Researcher: A protein surface that mixes greasy side chains with charged ones poses a problem: a binder must cover the first without stranding the second away from water. Our target, a type II toxin-antitoxin RelE/ParE family toxin, has such a surface.

The target is: MYSLEVERSCEAVIRKRCKKNKVLREALEKKIKQVLVNPHAFKPLRAPLENTWRVHILGSFVLIYDIDEKRKVVRLLKFAHHDEAYD

The starting nanobody is: QVQLVESGGGLVQAGGSLRLSCAASGSSFRPILMGWYRQAPGKQRELVAAITFLGSTNYADSVKGRFTISRDNAKNTVYLQMNSLKPGDTAVYYCNLNTGFGAPEYDYWGQGTQVTVSS

Modelled complex:
């Protein structure tokens, strides 16, 4: 199982959106567990976002991460509503 | 190397309060779970409270309504507010963190802090 790191701006967004939303919080916890068990099982992004992966949360949100294979670490880079994820 | 530093234990009279703190250092990793276990003499170590990195909590039935767990992810620190303490809460309290959703091979433990509740 990979260890977790969270980019500071990503953590702030996650905290804000999950503060009073138990359904989203639980869905995100479940998905992050799946990612840490097998981070290569999800869809990789293409250039210019090479070496990043994307997962959907509740159909409305996207979580973007990369993998540091040397340290066995998944780094959460962005959490955003689907309409905002690709700005 | 992850290091856990507990504080806040001590002697208190029944009905009193204590606040335990535990800071994790030596790693940039976000612990998935942080929590507190306790062990009284001659008894098995038992879960008191745990909190996920997103704020979901779990409490032992014996402490519900009296104890509150919280965490500060920026500091990798977990707190246990213990109110309405009873002599039965007397134990060594161990800070725990886990990087693997509860699997024992990902556990890290503090050295423990004594809490003694006199009647």
């Amino acid at each position: 199982m990979y260890s977790l790191e969270v980019e500071r701006s990503c953590e702030a967004v996650i905290r804000k959106r999950c503060k009073k939303n138990k359904v989203l919080r639980e869905a995100l916890e479940k998905k992050i567990k799946q990612v840490l068990v097998n981070p290569h099982a999800f869809k990789p992004l293409r250039a210019p976002l090479e070496n990043t992966w994307r997962v959907h949360i509740l159909g409305s949100f996207v979580l973007i991460y990369d993998i540091d294979e040397k340290r066995k670490v998944v780094r959460l880079l962005k959490f955003a509503h689907h309409d905002e994820a690709y700005d | 190397q992850v290091q856990l530093v507990e504080s806040g234990g001590g002697l208190v009279q029944a009905g009193g309060s204590l606040r335990l703190s535990c800071a994790a250092s030596g790693s940039s990793f976000r612990p998935i779970l942080m929590g507190w276990y306790r062990q009284a003499p001659g008894k098995q170590r038992e879960l008191v409270a745990a909190i996920t990195f997103l704020g979901s909590t779990n409490y032992a039935d014996s402490v519900k309504g009296r104890f509150t767990i919280s965490r500060d992810n920026a500091k990798n620190t977990v707190y246990l507010q213990m109110n309405s303490l009873k002599p039965g809460d007397t134990a060594v309290y161990y800070c725990n963190l886990n990087t693997g959703f509860g699997a024992p091979e990902y556990d890290y433990w503090g050295q423990g802090t004594q809490v003694t509740v006199s009647s």

Modeller: All structures and binding effects here come from computed models of the complex, not from measurement. Numbering runs sequentially along each chain, without an antibody scheme, and mutations are always in the binder.

Researcher: What does Arg30Val/Thr99Leu do?

Modeller: It is predicted to boost binding, and becomes the parent sequence. The starting nanobody has no reliable placement on the target. Now Val30, in CDR1, forms a backbone-to-backbone hydrogen bond with target Leu4 and rests against the strand from Leu4 to Val6. Valine favors extended backbones, which may help this pairing. Leu99, in CDR3, makes no lasting contact, but could contribute indirectly.

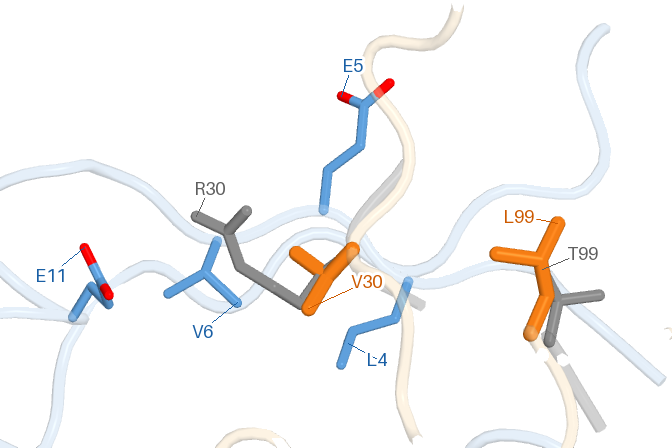
Arg30Val/Thr99Leu near target Leu4, Glu5 and Val6, with old side chains gray, new ones orange and target residues blue. Here and below, any dashes link polar atoms that lie close in one sampled model; the description keeps to bonds found in a majority of the models.

Researcher: And Phe53Ile/Gly55Arg/Phe101Tyr?

Modeller: That is expected to be a much weaker binder. In the parent, Phe53 of CDR2 meets target Leu4 and Ile32, Gly55 grazes target Arg25, and Phe101 of CDR3 covers target Ile32, Lys33 and Leu36. The variant has no dependable placement. An arginine beside target Arg25 may be repelled.

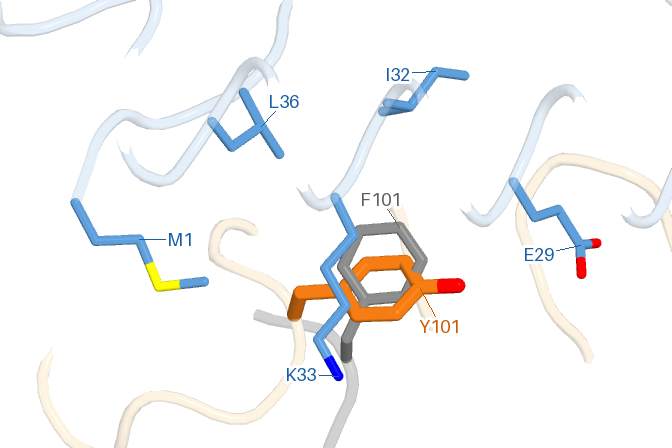
Phe101Tyr near target Ile32, Lys33 and Leu36.

Researcher: What about Thr52Arg/Gly55Gln?

Modeller: It is predicted to diminish binding sharply. The binder's Thr52 hydrogen-bonds to Glu29 on a target helix, with Gly55 near target Arg25. Arginine could pair with glutamate in principle, but no convincing complex emerges, perhaps because it is too long for threonine's place.

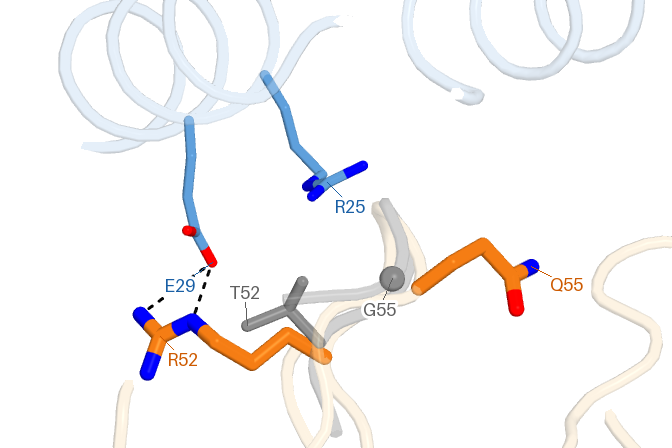
Thr52Arg/Gly55Gln near target Arg25 and Glu29.

Researcher: How does Gly55Leu/Gly100Tyr/Tyr106Lys fare?

Modeller: It is a poorer predicted binder. All three original residues only brush the target, Gly55 at Arg25 and the CDR3 pair at Met1. Such slight contacts don't explain why the placement becomes uncertain, though the glycines may permit particular loop shapes.

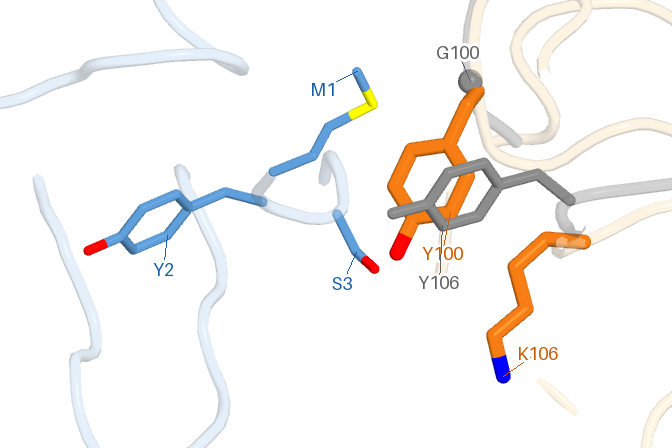
Gly100Tyr/Tyr106Lys near target Met1, Tyr2 and Ser3.

Researcher: And Thr52Tyr/Gly100Tyr/Phe101Tyr?

Modeller: By the model, it is far less likely to bind. Large rings replace Thr52, the partner of target Glu29, and Gly100, beside target Met1, while the binder's helix-facing ring at 101 gains a hydroxyl. Crowding is plausible, but the new contacts cannot be read reliably.

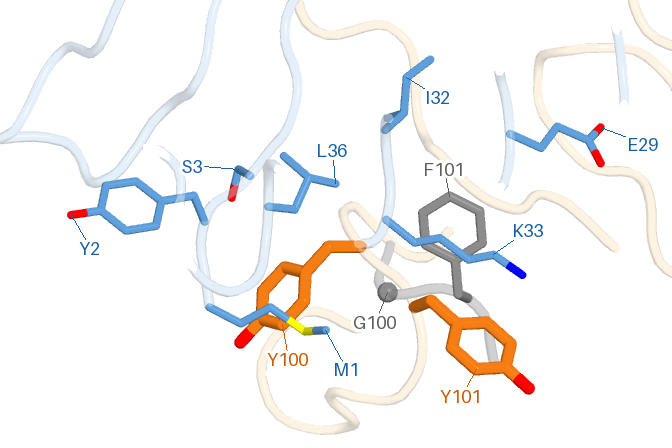
Gly100Tyr/Phe101Tyr near target Met1, Glu29 and Ile32.

Researcher: What happens with Leu54Trp/Tyr106Phe?

Modeller: The pair is predicted to be severely damaging, leaving no clear binding mode. The binder's Leu54 fits against target Arg25, Leu28 and Glu29, whereas Tyr106 hardly reaches target Met1. Tryptophan may be too bulky for leucine's spot on the helix.

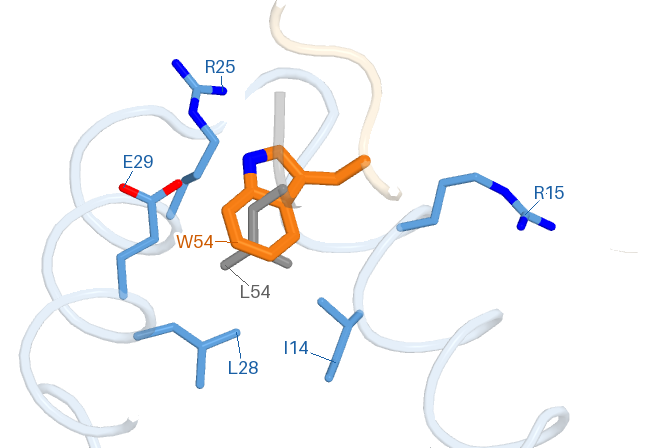
Leu54Trp near target Arg25, Leu28 and Glu29.

Researcher: And Ser56Tyr/Phe101Asp?

Modeller: This is a much poorer predicted binder, with no settled position. It removes the serine that hydrogen-bonds to target Glu29 and puts a charge where phenylalanine covers target Ile32 and Leu36. Burying aspartate there is probably costly, even with target Lys33 nearby.

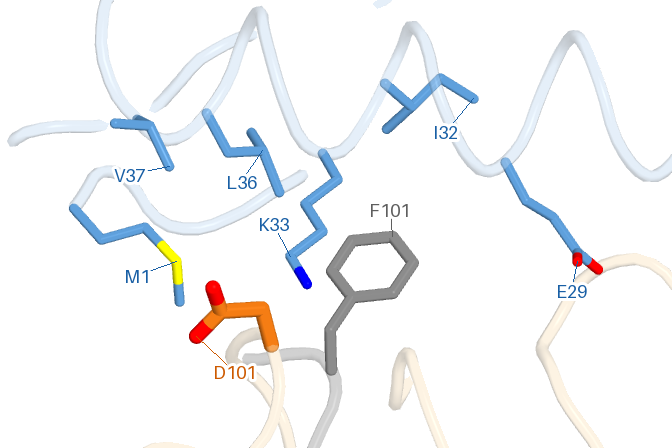
Phe101Asp overlaid on the parent's pose, near target Ile32, Lys33 and Leu36.

Researcher: What of Phe53Asp/Gly55Trp?

Modeller: It is expected to be a far weaker binder, and its contacts are unresolved. Aspartate is a poor chemical substitute for a ring lying against target Leu4 and Ile32, and tryptophan may not fit where glycine skims target Arg25.

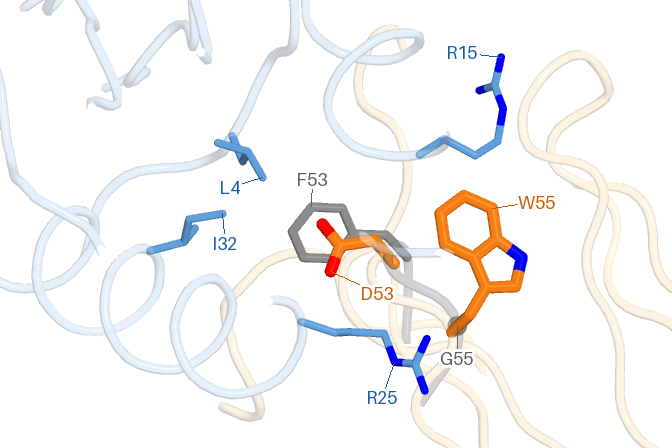
Phe53Asp/Gly55Trp overlaid on the parent's pose, near target Leu4, Arg25 and Ile32.

Researcher: How about Ser28Tyr/Phe53Trp/Gly100Trp?

Modeller: That is predicted to diminish binding. In the parent, Ser28 of CDR1 hydrogen-bonds to target Glu5, Phe53 meets target Leu4 and Ile32, and Gly100 lies by target Met1. With all three enlarged, the complex is ill-defined, and no single mutation can be blamed.

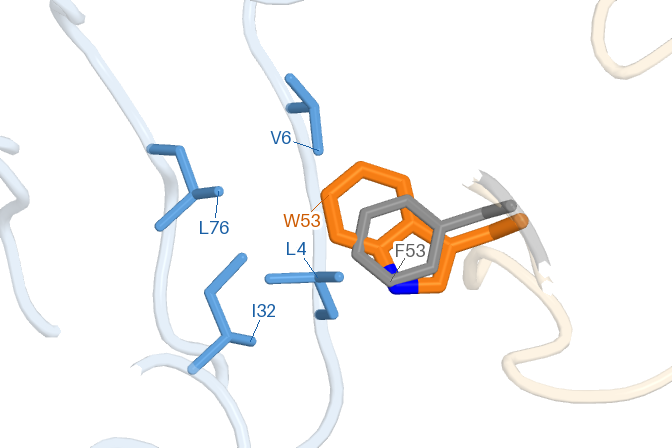
Phe53Trp near target Leu4, Val6 and Ile32.

Researcher: And Leu54Lys/Tyr106Leu?

Modeller: The model finds it much less likely to bind and cannot place it firmly. Tyr106 has little contact with target Met1 to lose. Lysine at binder position 54 might reach target Glu29, but it also brings positive charge toward target Arg25 and Leu28, which probably suit leucine better.

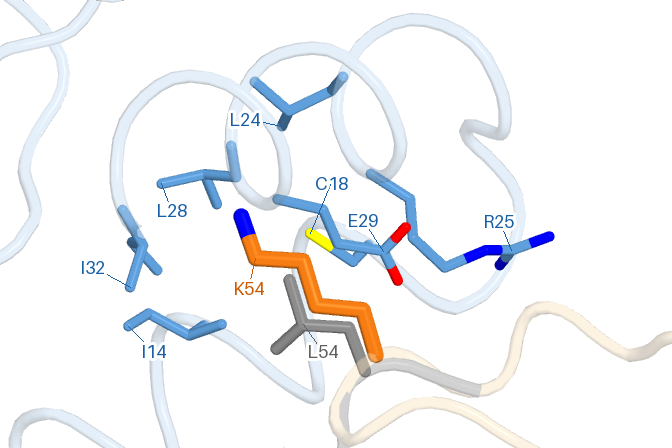
Leu54Lys overlaid on the parent's pose, near target Arg25, Leu28 and Glu29.

Researcher: What does Val30Tyr/Ser56Arg do?

Modeller: It is predicted to be highly damaging. Both mutations alter hydrogen-bonding sites: Val30 against the target strand at Leu4, and Ser56 at target Glu29. No trustworthy arrangement remains, possibly because the larger side chains prevent such close approach.

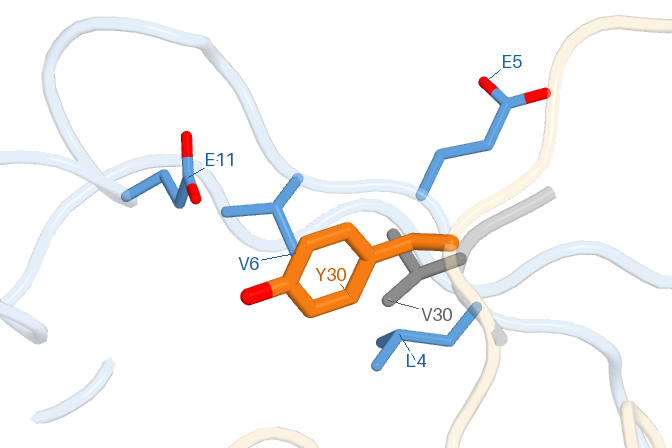
Val30Tyr overlaid on the parent's pose, near target Leu4, Glu5 and Val6.

Researcher: And Phe29Pro/Phe101Tyr?

Modeller: A weaker binder is expected, with uncertain placement. The binder's Phe29 lies across target Ser3, Glu5 and Val73, while Phe101 sits on the helix. Proline removes a ring and restricts the backbone next to binder Val30, which could disturb the strand pairing.

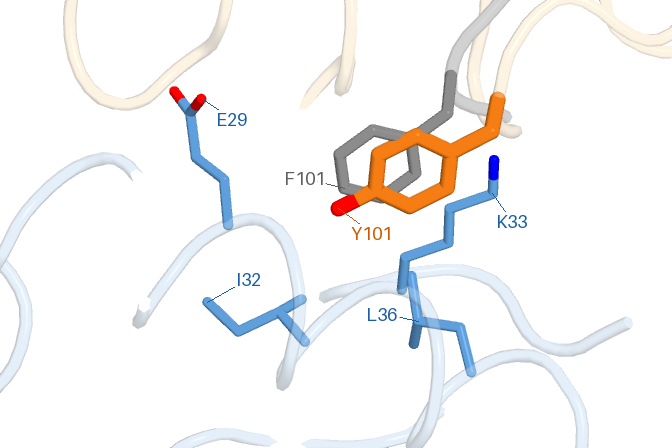
Phe101Tyr near target Glu29, Ile32, Lys33 and Leu36.

Researcher: What about Ser28Thr/Phe101Tyr/Tyr106Leu?

Modeller: It is a better predicted binder and becomes the parent sequence. Thr28 only grazes target Glu5, giving up serine's hydrogen bond. Tyr101 keeps the contacts with target Ile32, Lys33 and Leu36, and Leu106 brushes target Ser3 as well as Met1.

Elsewhere, binder Leu54 gains target Ile14 and Ala103 gains target Met1, while Val30 loses target Val6 and Phe53 loses target Ile32. These trades don't clearly explain the gain. They do show that Tyr101 and Leu106 can be accommodated, so their earlier companions are the likelier culprits.

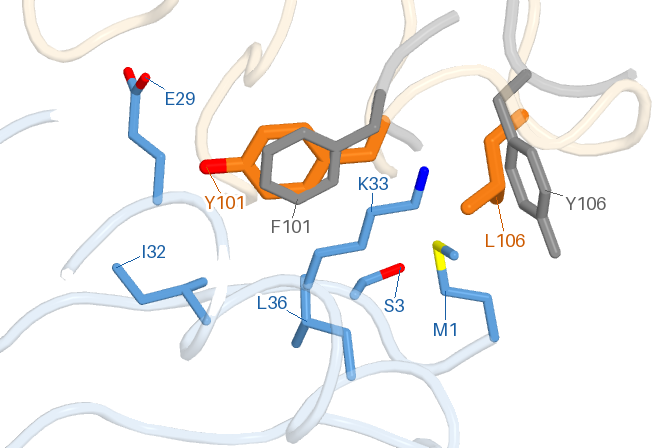
Phe101Tyr/Tyr106Leu near target Met1, Ser3, Ile32 and Lys33.

Researcher: How does Phe29Tyr/Leu54Lys fare?

Modeller: It is predicted to diminish binding greatly, with no well-defined complex. The ring facing target Ser3, Glu5 and Val73 gains a hydroxyl, and lysine again replaces Leu54, whose partners now include target Ile14. Charge on that hydrophobic patch is a plausible cause.

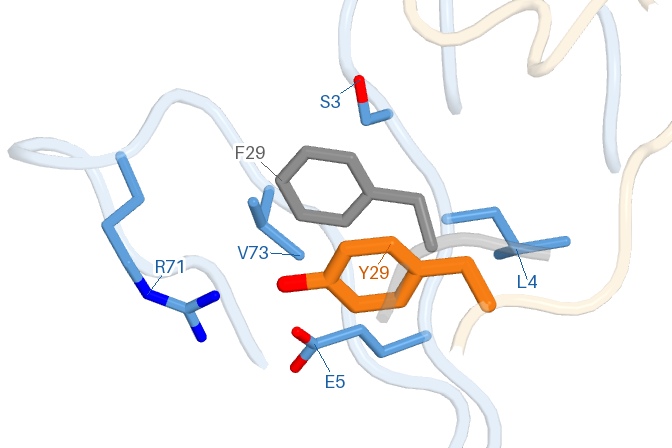
Phe29Tyr overlaid on the parent's pose, near target Ser3, Glu5 and Val73.

Researcher: And Leu54Asn/Gly100Ala?

Modeller: That is a far poorer predicted binder, without a reliable orientation. Asparagine is near leucine in size but polar, so it probably covers target Ile14 and Leu28 badly. Losing the glycine beside target Met1 may also matter.

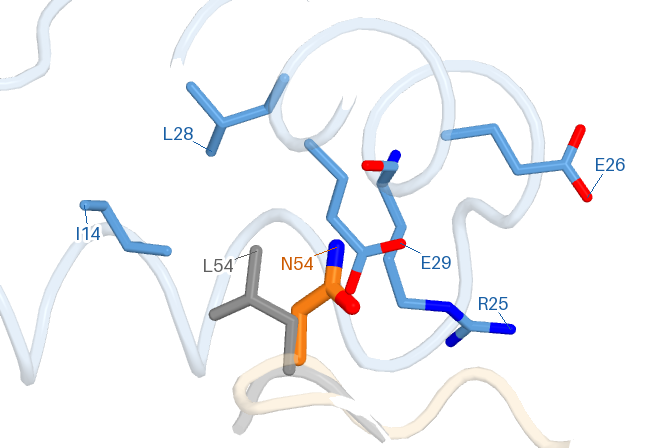
Leu54Asn overlaid on the parent's pose, near target Ile14, Arg25 and Leu28.

Researcher: What of Thr28Lys/Tyr101Asn/Ala103Met?

Modeller: It is much less likely to bind, by the model, and its contacts are uncertain. Thr28 hardly engages target Glu5, but asparagine is unlikely to span target Ile32, Lys33 and Leu36 as tyrosine does. Methionine may also crowd the spot where Ala103 meets target Met1.

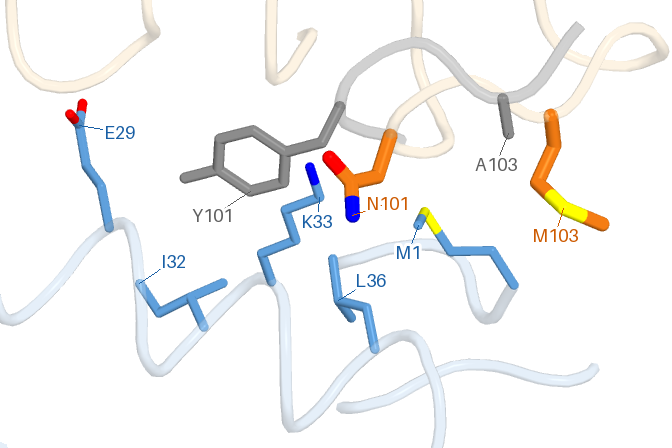
Tyr101Asn/Ala103Met overlaid on the parent's pose, near target Met1, Ile32 and Leu36.

Researcher: And Gly55Val/Leu106Ile?

Modeller: These are predicted to be very damaging. The parent's faint contacts, Gly55 with target Arg25 and Leu106 with target Met1 and Ser3, don't account for the loss of a clear binding mode. Both replacements branch close to the backbone and may restrict the loops.

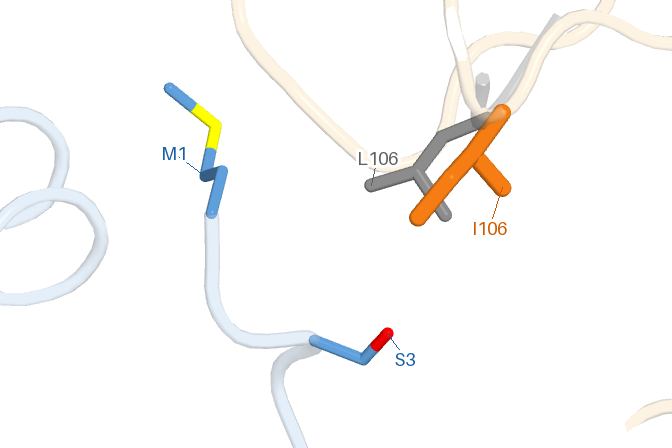
Leu106Ile overlaid on the parent's pose, near target Met1 and Ser3.

Researcher: What happens with Phe53Tyr/Ser56Tyr?

Modeller: A much weaker binder is expected, with no dependable placement. In the parent, Phe53 touches target Leu4, and Ser56 hydrogen-bonds to both target Arg25 and Glu29. Tyrosine holds its hydroxyl much farther out than serine, probably spoiling that geometry.

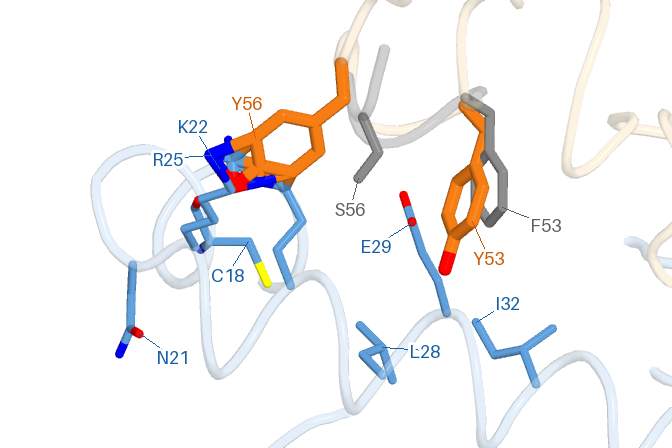
Phe53Tyr/Ser56Tyr near target Arg25, Leu28 and Glu29.

Researcher: And Pro31Asn/Phe53Trp?

Modeller: It is expected to be a much stronger binder, and is carried forward. Where Phe53 meets only target Leu4, Trp53 spans Leu4, Val6, Glu11 and Ile14, and makes a backbone hydrogen bond with target Arg15. Binder Tyr101 now touches and hydrogen-bonds to target Glu29, and Glu105 bonds to the backbone of target Met1. Binder Leu54 loses target Leu28, and Tyr101 loses target Leu36.

The larger ring plausibly bridges strand and helix. Yet Trp53 also appears in an earlier, poorer variant, so context matters. Binder position 31 has no persistent contact before or after, but removing proline may relax CDR1, so neither mutation gets sole credit.

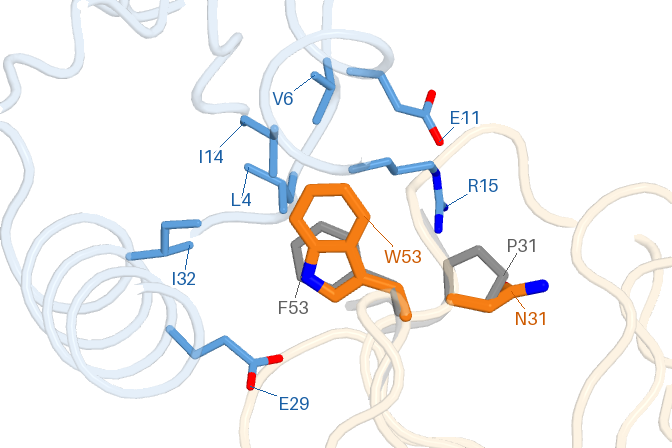
Pro31Asn/Phe53Trp near target Leu4, Val6, Glu11, Ile14 and Arg15.

Researcher: Which design is best overall?

Modeller: The one carrying Ser28Thr/Arg30Val/Pro31Asn/Phe53Trp/Thr99Leu/Phe101Tyr/Tyr106Leu, a far better predicted binder than the start, with a confidently modelled interface.

Its sequence is: QVQLVESGGGLVQAGGSLRLSCAASGSTFVNILMGWYRQAPGKQRELVAAITWLGSTNYADSVKGRFTISRDNAKNTVYLQMNSLKPGDTAVYYCNLNLGYGAPELDYWGQGTQVTVSS

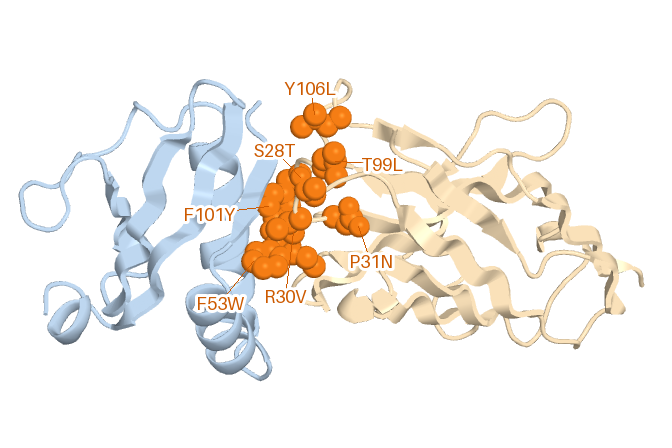
The final complex, with the target pale blue, the binder pale orange and side chains that differ from the start as orange spheres.

Researcher: So what does this target want?

Modeller: Along the target's first strand, the predictions favor a ring at binder position 29 and a compact valine at 30, whose backbone pairs with target Leu4. In CDR2 they favor Trp53, accompanied by Asn31 in CDR1, and an aliphatic Leu54, both reaching target Ile14. Small hydroxyl residues at binder positions 52 and 56 satisfy target Glu29, with Ser56 also engaging target Arg25. In CDR3, an aromatic at 101 covers target Ile32 and Lys33, while Ala103, Glu105 and Leu106 gather around target Met1.

The warnings are inferences, since every variant combines mutations. The predictions disfavor charged, polar or very bulky residues at binder position 54, large ones at 30, 52 and 56, loss of the rings at 29, 53 and 101, and replacement of Gly55 or Gly100.